The target is a histidine kinase from Bradyrhizobium.

Target sequence: MSSLLQELPPSVRPASSAAEVTVPLIAGPQRDLLCTLSYIYLACGQPDRALALLRLVERDVENDIGFLRVLAYALIAAEDGLEAIRVIERLQELDGSANARAPLLLMRSHALRLTGHLGEARECFRAFTAARRQAEGDAS

Starting binder: MDDDDDDDFEELELFFWFFMPSRAYRYYQKFRDNDDDDDDDEADEAIEQIKNLLERTKDSETGEVAADIASQTKSDVKNWFRRIRRR

The predicted pose of the binder on its target:
Amino acid sequence: MSSLLQELPPSVRPASSAAEVTVPLIAGPQRDLLCTLSYIYLACGQPDRALALLRLVERDVENDIGFLRVLAYALIAAEDGLEAIRVIERLQELDGSANARAPLLLMRSHALRLTGHLGEARECFRAFTAARRQAEGDAS
Amino acid sequence: MDDDDDDDFEELELFFWFFMPSRAYRYYQKFRDNDDDDDDDEADEAIEQIKNLLERTKDSETGEVAADIASQTKSDVKNWFRRIRRR
């Protein structure tokens, strides 16, 4: 039964040979819509559905900070701390804005707890509260 | 040590909503304001775009889950906005 999968002969259905490059298949409006639906499913307490939607576009949005934020949040809500940490580390590399510091520290604290790194999570949470206090001071 | 974990997650949720991209927020508004039978061509068109996207990934492991999501999305969105309007 499983041997059928391995033997597909090279009488190849034509790949996207003319472009040779993958067709970038997810238009901006479709990505925005998937983001909106992901937000709604997360609010409904259905992170697994949000993840399914987000993973449809994951390769096309590897450097999109907005999508990576939603993905990290969905991973935390689905209790996948290891992948959440990887996404948060990408976000920390990409997003140097002051507005992102506190949310990313809070996300990282949650992800660290999910993986059992409780001491690190506690330290990360303290960094979050300090960053939140600093942001409130700057706003006044 | 799980005290306050729920509070921290709720604060994370507030940041999450605060950072919603403006273009995604436009779709959120369209779904929120699409009460009932306004023919909602924009909402239907948006759902059709999702179905087309999901069919292009049909061969993946997520294809069946994605197809289920596409059939349920309109109902799930309506139920969500009905729930928050009761408040």

Every structure and binding outcome here is predicted by computation, not measured.

## Variant 1

The binder gets valine in place of Asp8, glutamate in place of Arg23 and glutamine in place of Leu53. Asp8 rests on target Phe125, Arg23 salt-bridges target Asp32, and Leu53 meets target Ile26 and Leu34. Predicted binding underperforms the starting design, which remains the incumbent. No reliable pose emerges; charge repulsion and lost hydrophobic contact are both plausible causes.

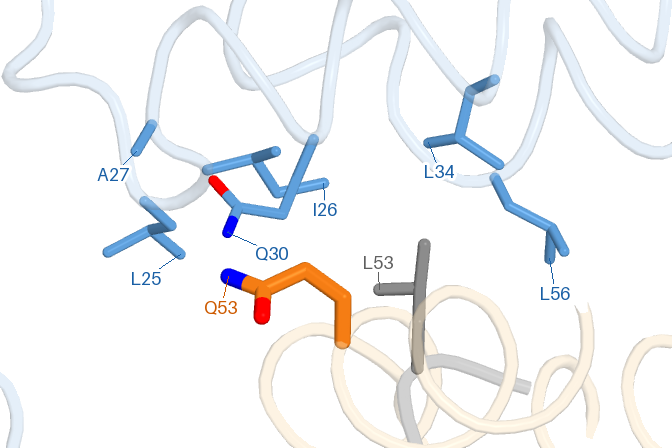
Glutamine (orange) in place of binder Leu53 (gray), with target residues in blue, including Ile26 and Leu34. Dashes in these pictures mark polar contacts in a single prediction; the text counts only contacts that most of the models share.

## Variant 2

Leucine goes in place of Asp6 and phenylalanine in place of Asp7, binder loop residues without steady target contacts. The variant is predicted to engage the target less strongly than the incumbent. Its placement is too uncertain to show why.

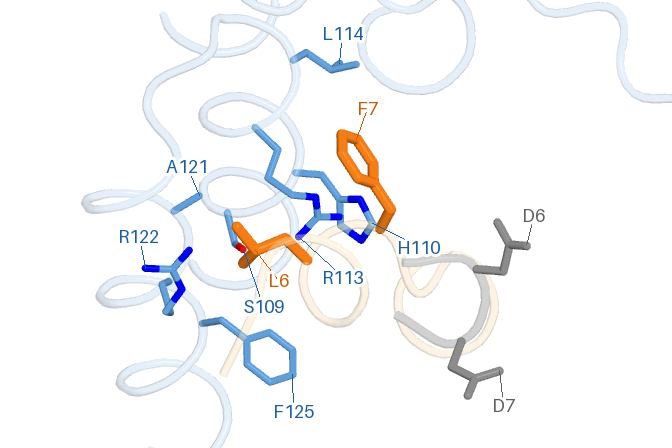
Leucine and phenylalanine in place of binder Asp6 and Asp7, overlaid on the earlier pose near target His110, Arg113 and Phe125.

## Variant 3

This binder has glutamine in place of Asp5, threonine in place of Phe9 and aspartate in place of Ile69. Asp5 grazes target Arg113, Phe9 touches target His110, and Ile69 sits against target Tyr41, Arg49 and Leu53. The modelled interface is plausibly less stable. The pose is unresolved, but burying a charge at 69 could be costly.

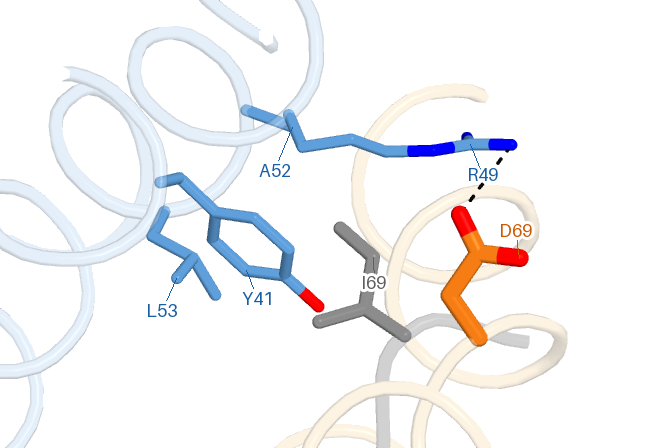
Aspartate in place of binder Ile69, beside target Tyr41, Arg49 and Leu53.

## Variant 4

The only substitution is aspartate in place of binder Gln72, which brushes target Tyr41 and Arg49 from helix 4. Predicted binding outperforms the incumbent, so Asp72 is kept. It forms a salt bridge with target Arg49, which likely outweighs losses elsewhere, including binder Thr73's hydrogen bond to target Tyr41.

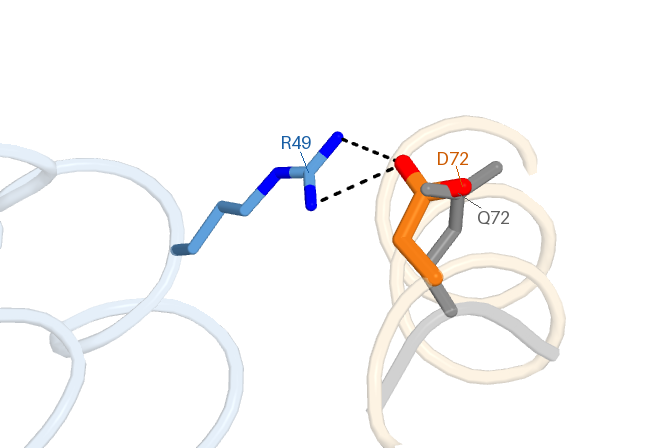
Aspartate in place of binder Gln72, beside target Arg49.

## Variant 5

The binder takes tyrosine in place of Phe9, methionine in place of Phe18 and valine in place of Phe31. Only Phe31 has steady contacts in the incumbent, with target Leu33, Thr36 and Leu37. Predicted engagement is far weaker. There is no trustworthy pose, though valine may be too small to cover that patch.

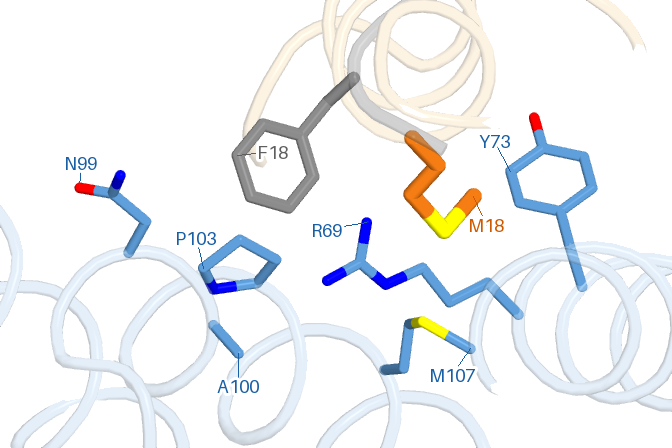
Methionine in place of binder Phe18, near target Arg69 and Pro103.

## Variant 6

Tyrosine in place of binder Phe9 now accompanies methionine in place of Phe19 and alanine in place of Arg56. Phe9 lacks a steady partner, Phe19 leans on target Arg69, and Arg56 skims target Leu25. The modelled interface is plausibly as stable as before, and the incumbent stays. Tyr9 reaches target His110, while Met19 only grazes target Arg69 and Ala56 sits free. Tyr9 looks tolerable, shifting suspicion for variant 5 toward its other substitutions.

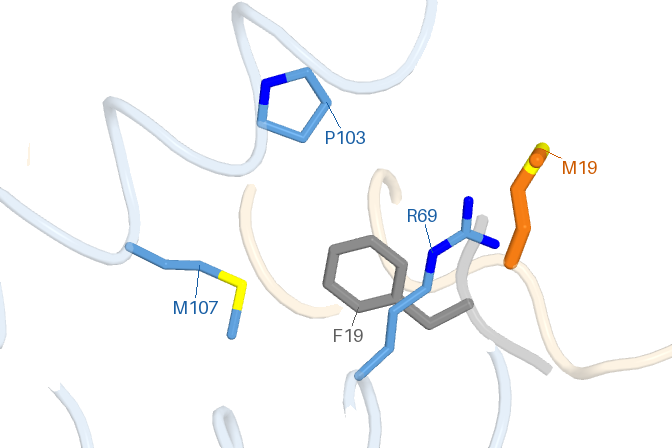
Methionine in place of binder Phe19, near target Arg69 and Pro103.

## Variant 7

Binder helix 1 gets lysine in place of Phe16 and arginine in place of Phe18. Phe16 lies against target Tyr39, Leu42 and Tyr73; Phe18 has no steady contact. Predicted binding outperforms the incumbent, and both are kept. Lys16 retains those neighbours, presumably through its long aliphatic stem, and shows a backbone hydrogen bond to target Tyr39. Arg18 stays unengaged, so removing an exposed aromatic may also help.

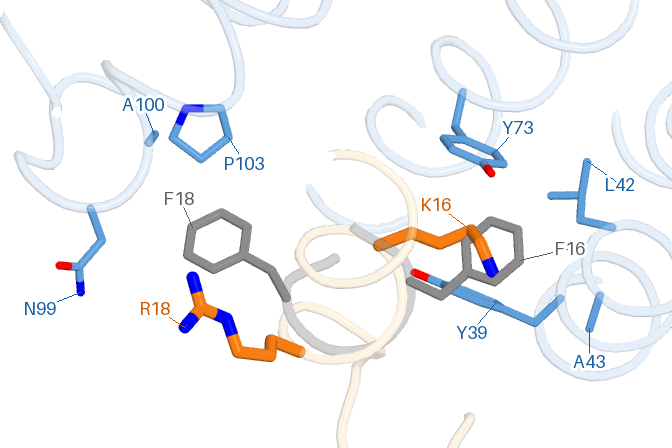
Lysine and arginine in place of binder Phe16 and Phe18, near target Tyr39, Leu42 and Tyr73.

## Variant 8

The binder receives methionine in place of Arg23, phenylalanine in place of Tyr28 and tyrosine in place of Arg56. Arg23 touches target Asp32, Tyr28 covers target Thr36 and Ile40, and Arg56 is free. The variant is expected to engage far less strongly than the incumbent. No dependable pose results, but as in variant 1, a positive charge near target Asp32 is gone.

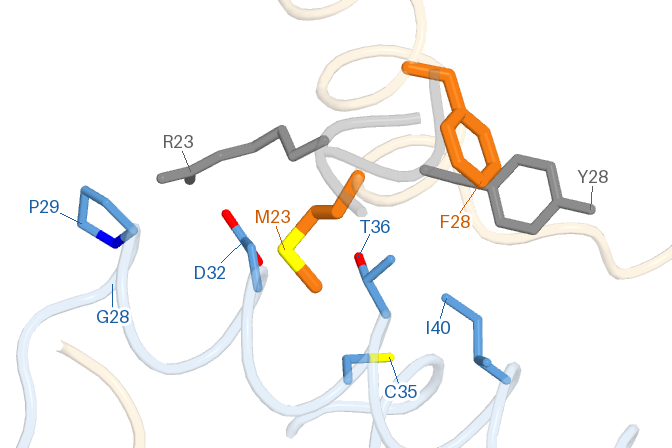
Methionine and phenylalanine in place of binder Arg23 and Tyr28, overlaid on the earlier pose by target Asp32, Thr36 and Ile40.

## Variant 9

Leucine goes in place of both Asp6 and Gln49 of the binder. Asp6 now salt-bridges target Arg113, and Gln49 just reaches target Gln30. The modelled interface is plausibly more stable, making this the incumbent. Leu6 finds no steady partner, but Leu49 settles against target Gln30 and Leu34. That added hydrophobic contact may help, though neighbouring contacts shift too.

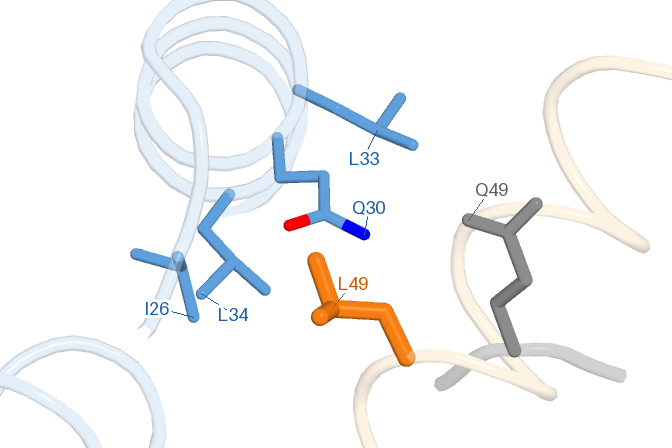
Leucine in place of binder Gln49, beside target Gln30 and Leu34.

## Variant 10

The binder has glutamine in place of Lys16 and lysine in place of both Glu45 and Leu49. Lys16 contacts target Tyr39, Leu42 and Tyr73, Glu45 target Leu33, and Leu49 target Gln30 and Leu34. Predicted binding underperforms the incumbent. Gln16 adds a hydrogen bond to target Tyr39, but these positions lose target Leu42, Leu33 and Leu34, suggesting that the bond cannot repay the lost packing.

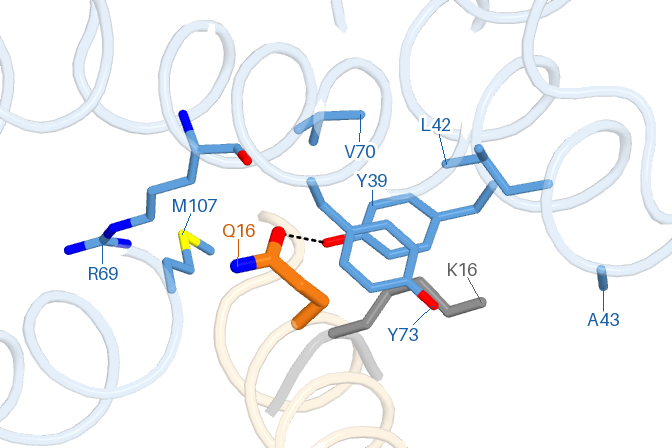
Glutamine in place of binder Lys16, near target Tyr39, Leu42 and Tyr73.

## Variant 11

This binder carries valine in place of Asp8, tyrosine in place of Leu53 and asparagine in place of Thr73. Asp8 meets target Phe125, Leu53 nestles among target Ile26, Leu56 and Val57, and Thr73 touches target Leu37. Predicted engagement is far weaker than the incumbent's. The binder cannot be placed reliably; tyrosine might crowd its site, and asparagine is a polar partner for a leucine.

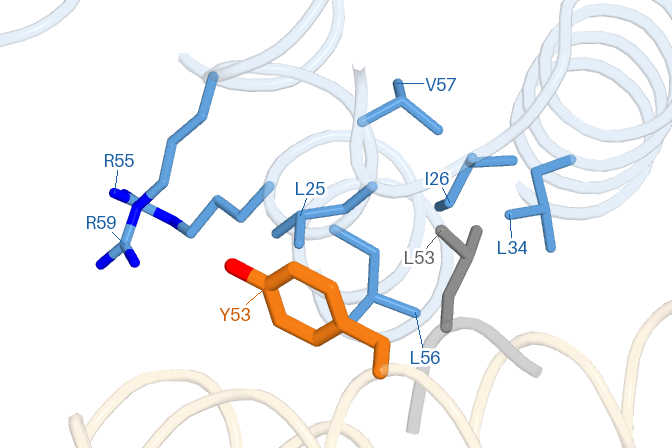
Tyrosine in place of binder Leu53, near target Ile26, Leu56 and Val57.

## Variant 12

The binder takes serine in place of Asp5, proline in place of Phe9 and leucine in place of Phe19. Asp5 salt-bridges target Arg113, Phe9 touches target His110, and Phe19 meets target Arg69 and Pro103. The modelled interface is plausibly as stable as before, so the incumbent stands. Those contacts all disappear and Leu19 merely brushes target Tyr39, suggesting that they contribute little.

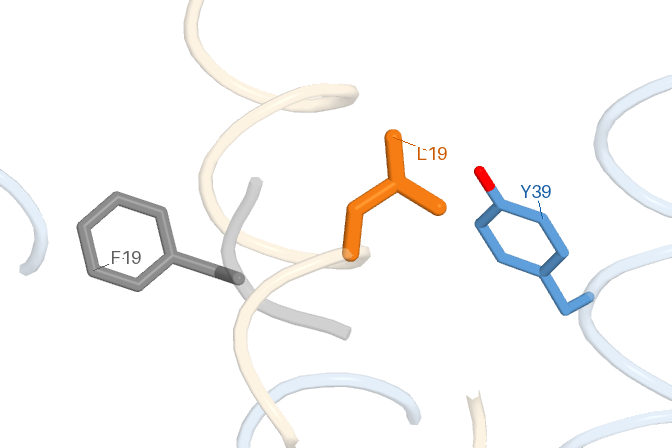
Leucine in place of binder Phe19 near target Tyr39, with the old binder overlaid on the new pose.

## Variant 13

Glutamate goes in place of both Asp8 and Asp76, and glycine in place of Ile50. Binder Asp8 touches target Phe125, Ile50 meets target Leu53, and Asp76 hydrogen-bonds target Tyr41 and salt-bridges target Arg49. Predicted binding falls far below the incumbent's. With no credible pose, the cause is uncertain: glycine could loosen helix 3, or the longer acid at 76 could miss its partners.

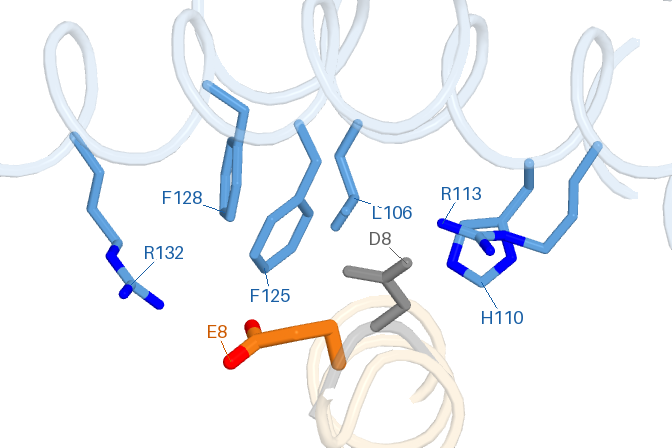
Glutamate in place of binder Asp8, near target His110 and Phe125.

## Variant 14

The binder gets proline in place of Phe9, isoleucine in place of Phe15 and alanine in place of Leu54. Phe9 touches target His110, Phe15 covers target Pro103, Leu106 and Phe128, and Leu54 lacks steady contact. The variant is predicted to engage more strongly and becomes the incumbent. Ile15 loses target Phe128, while Pro9 and Ala54 only graze target His110 and Leu56 respectively. Smaller side chains may let the binder reseat, since its Asp7, Met20 and Phe31 gain contacts.

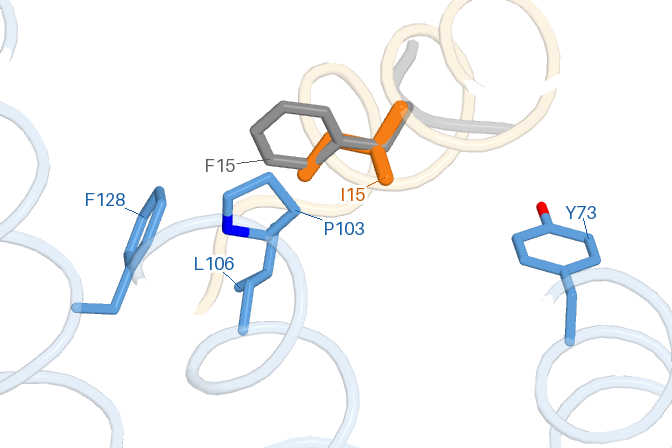
Isoleucine in place of binder Phe15, near target Pro103, Leu106 and Phe128.

## Variant 15

Isoleucine goes in place of binder Leu6, which now contacts target Arg122 and Phe125, and serine in place of Leu49, which contacts target Gln30 and Leu34. The modelled interface is plausibly just as stable, and neither is kept. Ile6 meets target Arg113, Ala121 and Arg122, while Ser49 retains only target Gln30. Leucine at 49 therefore seems dispensable here, unless other gains mask its loss.

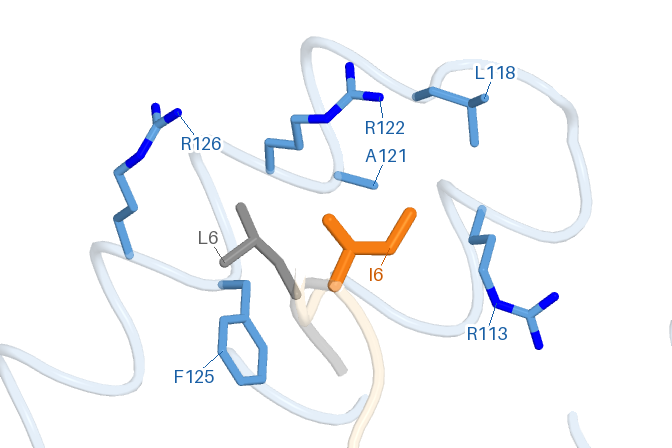
Isoleucine in place of binder Leu6, near target Arg113, Ala121 and Arg122.

## Variant 16

The binder has phenylalanine in place of Asp7, alanine in place of Leu14 and leucine in place of Thr73. Asp7 hydrogen-bonds target His110 and touches target Arg113, Leu14 is free, and Thr73 meets target Leu37. Predicted binding outperforms the incumbent, and all three are kept. Phe7 spreads across target Ser109, His110, Arg113 and Ala121, Leu73 spans target Leu37 and Tyr41, and Ala14 remains free. Broader packing is the likely benefit, although Leu6 with Phe7 fared worse in variant 2, so context probably matters.

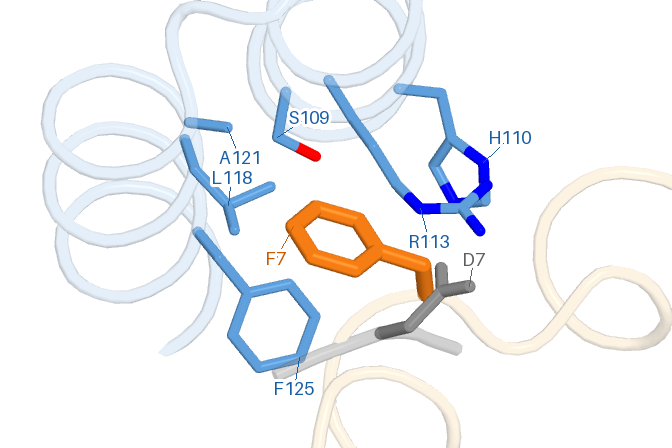
Phenylalanine in place of binder Asp7, beside target Ser109, His110, Arg113 and Ala121.

## Variant 17

Serine goes in place of binder Asp3, which salt-bridges target Arg122, and tyrosine in place of the unengaged Arg18. The variant is predicted to engage less strongly than the incumbent. Tyr18 hydrogen-bonds target Arg69 and Asp95 and lies against target Ala100, Pro103 and Leu104. However, the salt bridge vanishes, binder Leu6 leaves target Arg122 and Phe125, and Phe7 leaves target Arg113. Displacing this loop may cost more than tyrosine adds.

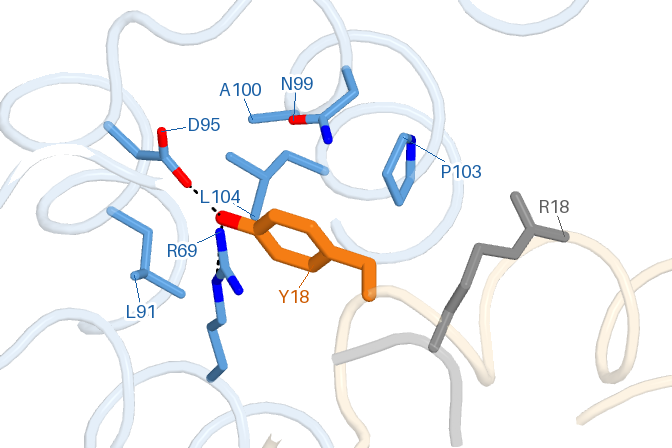
Tyrosine in place of binder Arg18, near target Arg69, Asp95 and Pro103.

## What the predictions favor

Variant 16 is the best design overall, with a confidently modelled interface and far better predicted binding than the start.

Final binder: MDDDDLFDPEELEAIKWRFMPSRAYRYYQKFRDNDDDDDDDEADEAIELIKNLAERTKDSETGEVAADIASDLKSDVKNWFRRIRRR

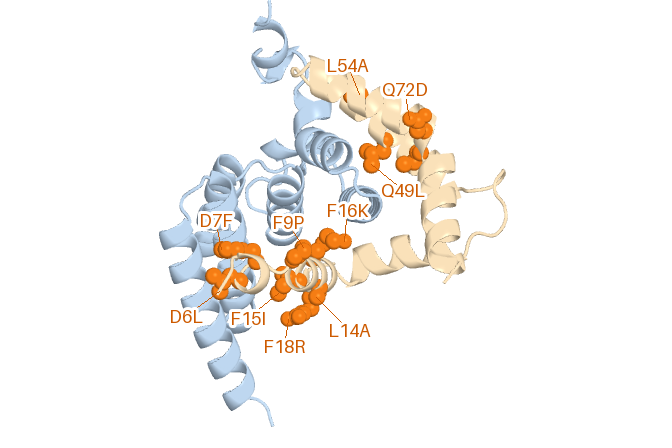
The final complex, with the target pale blue, the binder pale orange and substituted side chains as orange spheres.

The predictions favor broad hydrophobic coverage of the target helix running from Leu33 to Cys44, supplied by binder Trp17, Tyr27, Tyr28, Phe31, Leu73 and Trp80. Aliphatic residues at binder 50, 53 and 69 cover the adjoining patch around target Leu53 and Leu56. On helix 1, Leu12 and Ile15 meet the target's Pro103 to His110 stretch, while a long side chain at 16 reaches target Tyr39, Leu42 and Tyr73. In the final context, binder Phe7 fits beside target His110 and Arg113.

Acids belong opposite the target's arginines: binder Asp72 and Asp76 at Arg49, Glu11 at Arg132 and Asp3 at Arg122. Only Asp72's benefit was tested alone. Binder positions 9 and 19 appear forgiving.

The predictions argue against removing binder Arg23, shrinking Phe31 or Ile50, putting polar groups at 53 or 69, or disturbing the N-terminal loop, including Asp8. Each warning comes from combined substitutions, so individual blame remains uncertain.